The target is bacterial thioredoxin.

Target sequence: MATTNLTKENFGSTIEGTDVVLVDFWASWCGPCRRFGPIFEEASGRHDGVVFGKVDTEAEQDLAFALDIQSIPTIMAFRAGVLVFRHSGLLNGAQVDDLVKQVKELDPEKLKEKVREGSAD

Starting nanobody, numbered sequentially along the chain: EVQLLESGGGEVQPGGSLRLSCAASGFTIRLSAMSWYRQAPGKQREWVSVINVFGITIYAESVKGRFTISRDNAKNTLYLQMSSLRAEDTAVYYCARSWIYGGGSDIDSWGQGTLVTVKP

Every structure and every effect on binding described here is a computational prediction, not a measurement.

Problem: What does N52Y/G103M, which enlarges one residue in CDR2 and one in CDR3, do to the starting design?

Solution: It ranks worse, so the starting design remains the baseline. Binder N52 hydrogen-bonds to the backbone of target V84, while G103 grazes target strand residues R86, H87 and S88. The mutant cannot be placed reliably. Crowding against the strand is plausible, but neither mutation can be blamed individually.

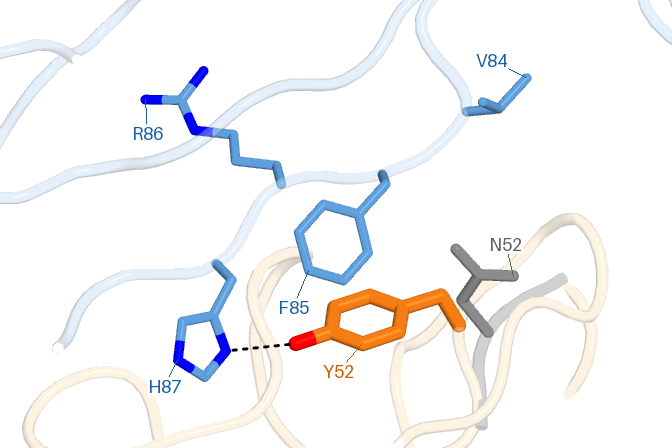
N52Y beside target V84, F85, R86 and H87, with the old side chain gray, the new one orange and target residues blue. Throughout, dashed lines are the polar contacts of just the one model drawn; the text counts only contacts that most of the models share.

Problem: How does the baseline respond to S105E in CDR3?

Solution: The mutation is predicted to be neutral and is not kept. The serine's hydrogen bond to target S71 gives way to faint contact with S71 and S88. Binder L31 gains packing against target E117, which may offset the loss.

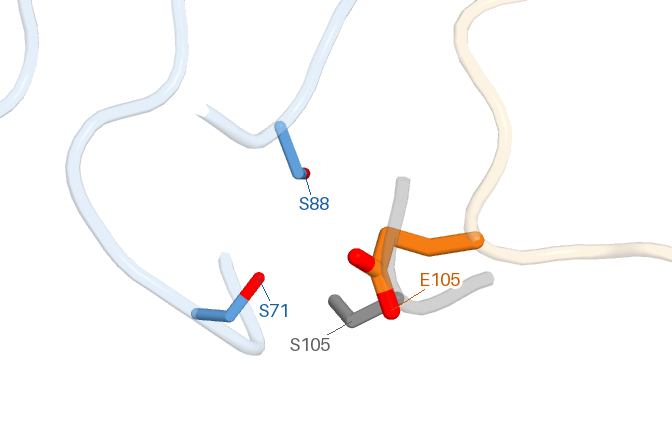
S105E with target S71 and S88.

Problem: Y101F removes a hydroxyl from CDR3. What follows?

Solution: The variant is predicted to bind far more weakly and is discarded. Binder Y101 lies against target L83, V84, F85 and R86, whereas phenylalanine leaves the binding mode uncertain. The hydroxyl seems to matter, though these packing contacts do not show why.

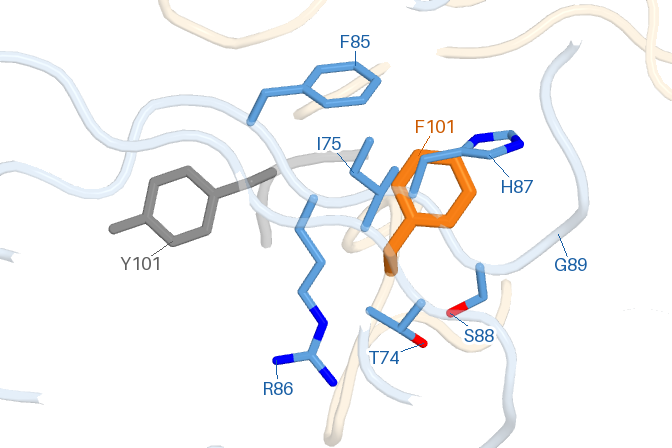
Y101F laid onto the earlier design's pose, near target F85, R86, H87 and S88.

Problem: What happens with L31K/S105E, which puts charges in CDR1 and CDR3?

Solution: The pair ranks better and becomes the baseline. Binder E105 now hydrogen-bonds to target S71 and S88 and forms a salt bridge with R86, against which binder W99 also packs. Neither leucine nor lysine at position 31 touches the target consistently. Since S105E alone is neutral, the lysine appears to contribute, perhaps indirectly.

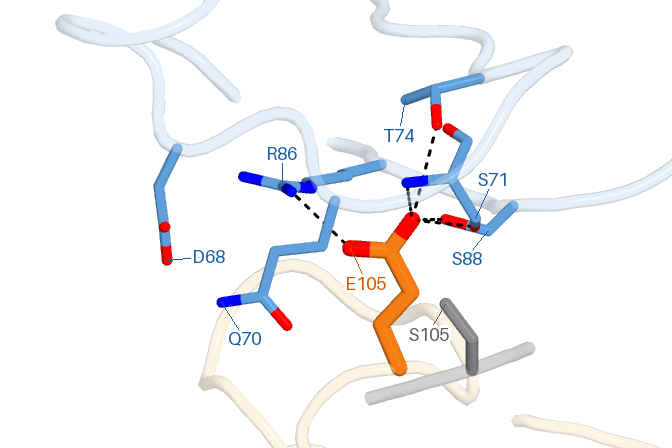
S105E among target D68, S71, R86 and S88.

Problem: How does W99K, trading an aromatic ring in CDR3 for a flexible positive side chain, fare?

Solution: It is expected to enhance affinity and is carried forward. The tryptophan rests on target L83 and R86, while the lysine finds no lasting partner. Target R86 also loses its backbone hydrogen bonds with binder Y101 and G103 and its salt bridge with binder E105. These losses leave the improvement unexplained.

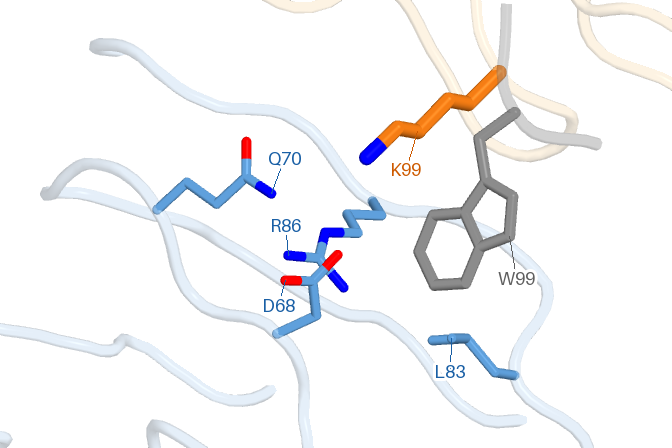
W99K with target D68, Q70, L83 and R86.

Problem: K31I makes this CDR1 position hydrophobic again. What is the effect?

Solution: The mutation is predicted to be deleterious, so K31 stays. The lysine has no stable contact, and isoleucine only brushes target G118. A positive charge may better suit the nearby acidic target residues E117 and D121, although no direct interaction establishes this.

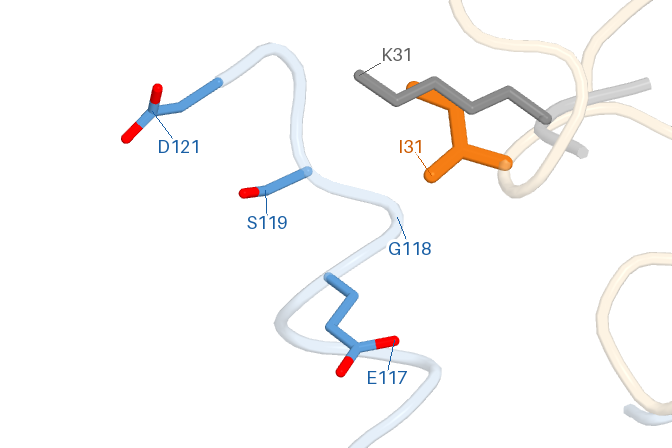
K31I near target E117, G118, S119 and D121.

Problem: Where does I100H, in CDR3, rank against the baseline?

Solution: It ranks far better and is adopted. The isoleucine has no regular partner, but histidine hydrogen-bonds to target D68 and packs against D68 and R86. A flat, polar ring probably suits this charged patch better than an aliphatic group does.

The neighbors adjust too. Binder G102 and G104 form backbone hydrogen bonds with the backbone of target R86, and binder Y101 exchanges packing on target L83 for a hydrogen bond to its backbone. Although binder I56 loses contact with target L99, this step appears to seat CDR3 along the target strand.

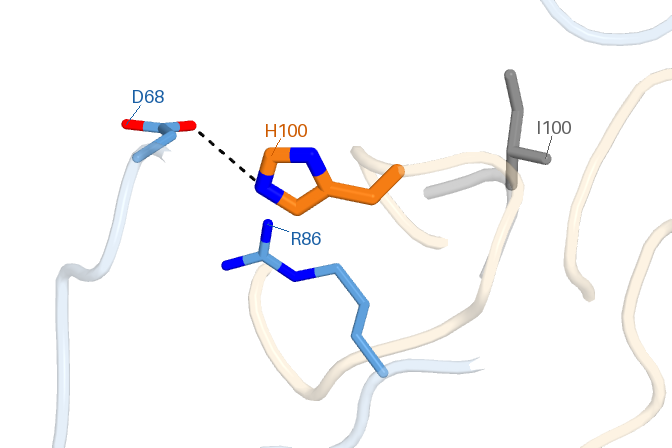
I100H with target D68 and R86.

Problem: What does a proline in CDR2, through N52P, do?

Solution: This variant is expected to be a weaker binder and is set aside. Proline cannot donate the asparagine's hydrogen bond to the backbone of target V84, and it only skims V84 and F85. Binder Y101 also loses its bond to target L83. New packing, by binder F54 on target V82 and binder I56 on target L99 and V103, apparently does not compensate.

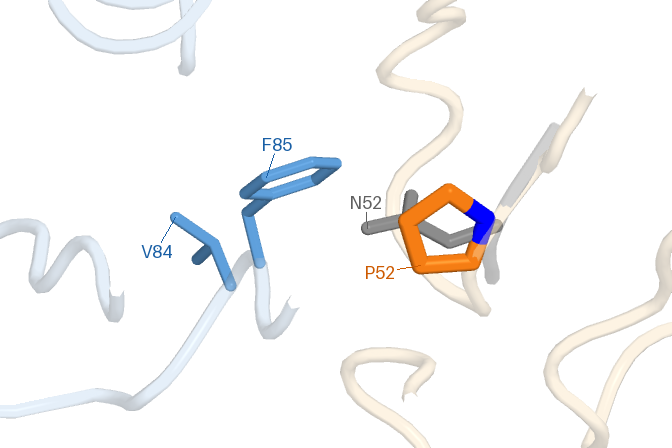
N52P beside target V84 and F85.

Problem: How does CDR2 respond to the polar side chain of I56Q?

Solution: The mutation is expected to reduce affinity sharply, and the baseline stands. Binder I56 nestles against target V84, F85 and Q102, where a strand meets a helix. With glutamine, no dependable complex emerges, probably because an amide is costly to bury on this largely nonpolar surface.

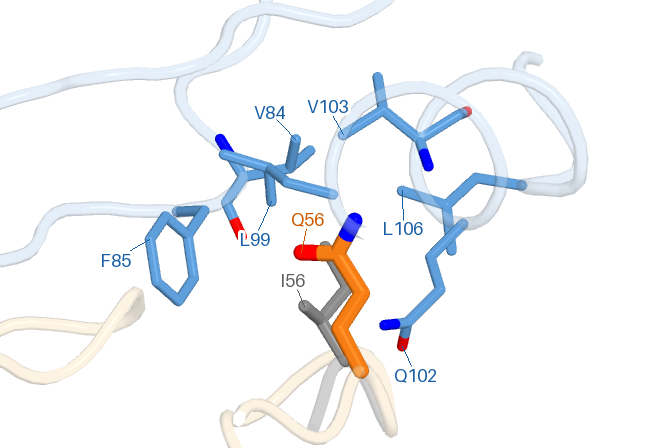
I56Q laid onto the earlier design's pose, among target V84, F85, L99, Q102, V103 and L106.

Problem: G104H adds a side chain to CDR3. How does it compare?

Solution: It ranks far worse, so glycine is retained. Histidine packs against target H87 and hydrogen-bonds to it, but the glycine's backbone bond to target R86 disappears. So does a salt bridge that binder K99 makes with target D68 in the current baseline. The new contact seems to come at the cost of the loop's alignment.

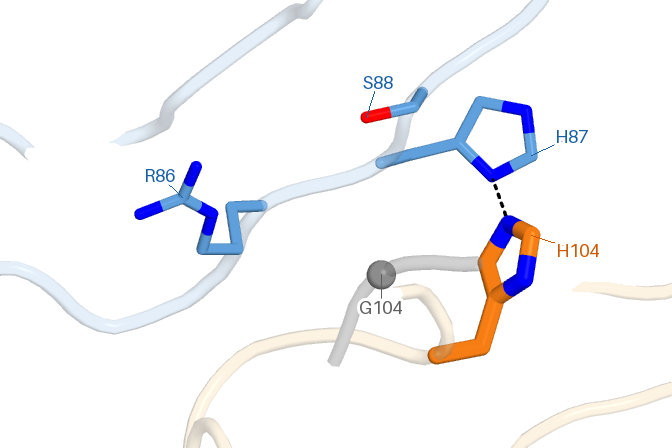
G104H with target R86, H87 and S88.

Problem: What comes of F54Y/I56S, which introduces hydroxyls into CDR2?

Solution: The pair is predicted to be strongly deleterious and is dropped. Binder F54 sits among target V84, L106, L111, K114 and V115, and binder I56 covers the adjoining V84, F85 and Q102. The mutant has no well-defined placement. Added polarity and a shorter residue 56 probably weaken this hydrophobic cluster, though the step does not separate the two mutations.

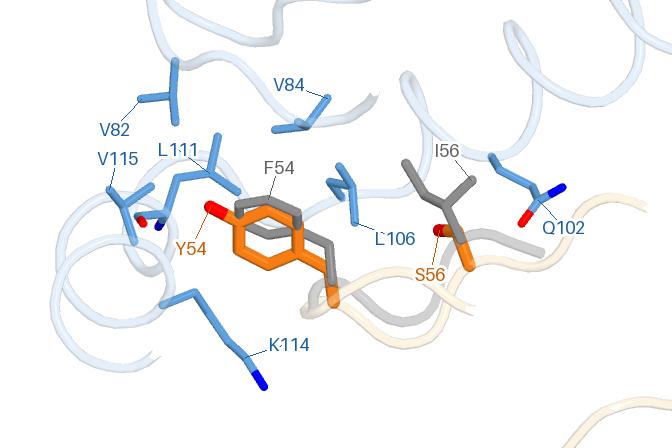
F54Y/I56S laid onto the earlier design's pose, with target V84, Q102, L106, L111, K114 and V115.

Problem: E105R reverses a charge in CDR3. What is the result?

Solution: The design ranks about the same, and the baseline keeps E105. Both side chains lie against target S88, and binder V53 gains contact with target G118. The glutamate no longer pairs with target R86 at this stage, which may explain why the reversal is tolerated.

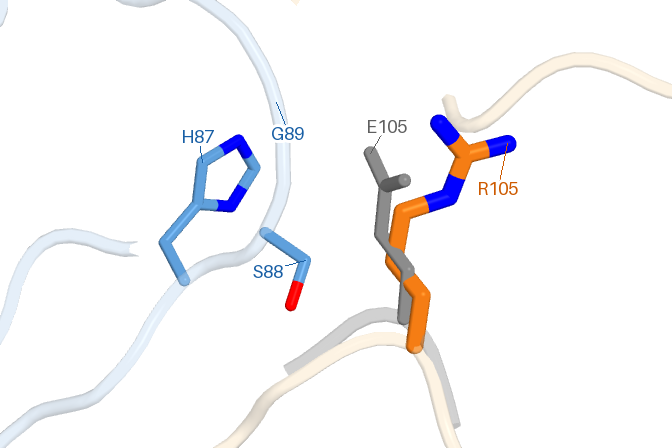
E105R near target H87, S88 and G89.

Problem: How does the CDR3 combination H100L/G103D perform?

Solution: It is predicted to bind much more weakly and is not retained. Leucine gives up the histidine's contacts with target D68 and R86. Binder D103, replacing a glycine that scarcely reaches target R86, forms a salt bridge with it and packs against H87. Meanwhile, binder W47, I58 and K99 lose their respective interactions with target H87, L99 and D68. The scattered losses seem to outweigh the new ion pair, and either mutation could be responsible.

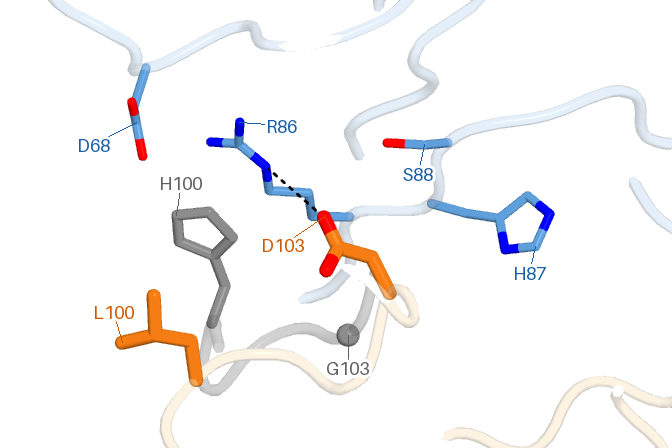
H100L/G103D with target D68, R86, H87 and S88.

Problem: What happens when Y101F/G103V makes CDR3 more hydrophobic?

Solution: A much weaker binder is expected, so the baseline is unchanged. Binder F101 packs against target L83 but lacks the tyrosine's hydrogen bond to its backbone. Binder V103 replaces the glycine's light touch on target R86 with packing on H87 and a backbone bond to S88. Binder E105 regains its salt bridge to target R86, but binder G104 loses its backbone bond there, and binder K99 loses its bridge to target D68. Together, the mutations probably shift the loop along the strand.

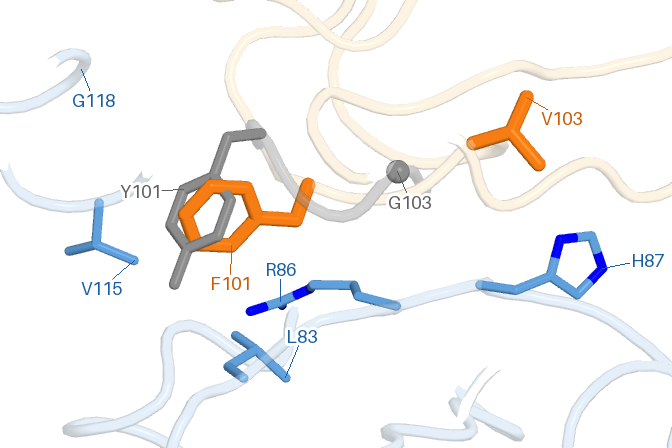
Y101F/G103V with target L83, R86, H87, V115 and G118.

Problem: G55D/E105D places aspartates in CDR2 and CDR3. How does it rank?

Solution: The pair is predicted to be beneficial and becomes the baseline. Binder D105 preserves the glutamate's packing on target S88 and adds hydrogen bonds to S71 and S88, suggesting that the shorter side chain fits these serines well. Binder D55, like the glycine before it, only grazes target Q102. This step alone cannot divide the credit.

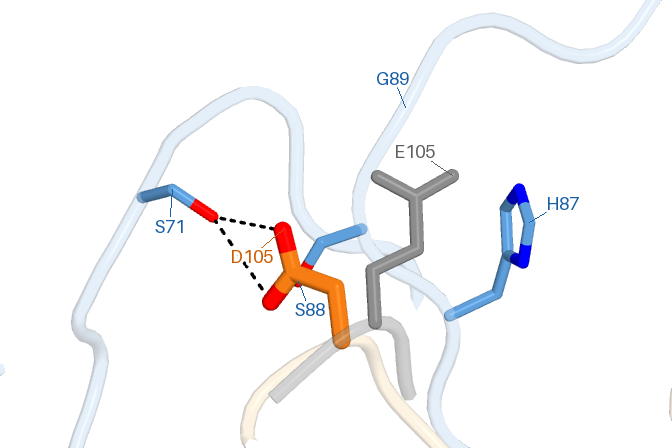
E105D with target S71, H87, S88 and G89.

Problem: What does D55G do, restoring the CDR2 glycine while leaving D105 in place?

Solution: It ranks far worse, so D55 stays and evidently matters in this background. Either residue makes only marginal contact with target Q102, which cannot explain the difference. Elsewhere, binder K31 loses its packing on target E117 and binder K99 its salt bridge with target D68, hinting at an indirect effect through loop shape or overall charge.

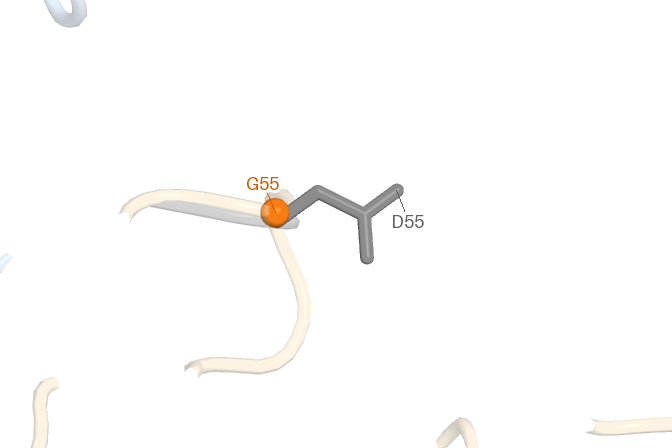
D55G, with no target residue close enough to be drawn.

The best design is the baseline from step 15. It carries L31K/G55D/W99K/I100H/S105D, ranks far better than the start and has a confidently predicted interface.

Final sequence: EVQLLESGGGEVQPGGSLRLSCAASGFTIRKSAMSWYRQAPGKQREWVSVINVFDITIYAESVKGRFTISRDNAKNTLYLQMSSLRAEDTAVYYCARSKHYGGGDDIDSWGQGTLVTVKP

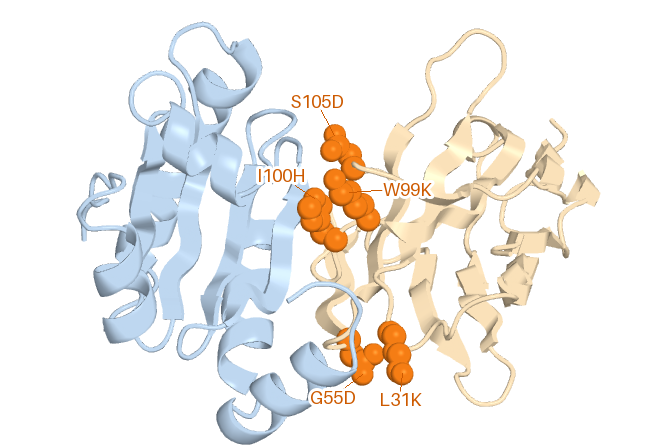
The whole final complex, with the target pale blue, the binder pale orange and side chains that differ from the start as orange spheres.

The predictions favor a binder that satisfies the backbone of the target strand from L83 to R86. In the binder, this means an amide at N52, a hydroxyl at Y101 and a glycine-rich stretch in which G102 and G104 bond to target R86. Alongside, hydrophobic binder residues F54, I56 and I58 cover target V84, F85 and the neighboring helices. Binder W47, T57, Y59 and E61 add contacts with target H87, Q102, Q95 and N92, respectively, but are untested.

At the polar end of the site, the predictions favor binder H100 and K99 facing target D68, and a short acid, D105, facing target S71 and S88. They also favor binder K31, which ends up against target E117 and G118, and binder D55, despite its minimal contact. They disfavor polar replacements in the hydrophobic CDR2 cluster, loss of the hydrogen-bonding groups at binder positions 52 and 101, and variants with side chains at 103 or 104, even when those make new contacts, although 103 is tested only alongside other mutations.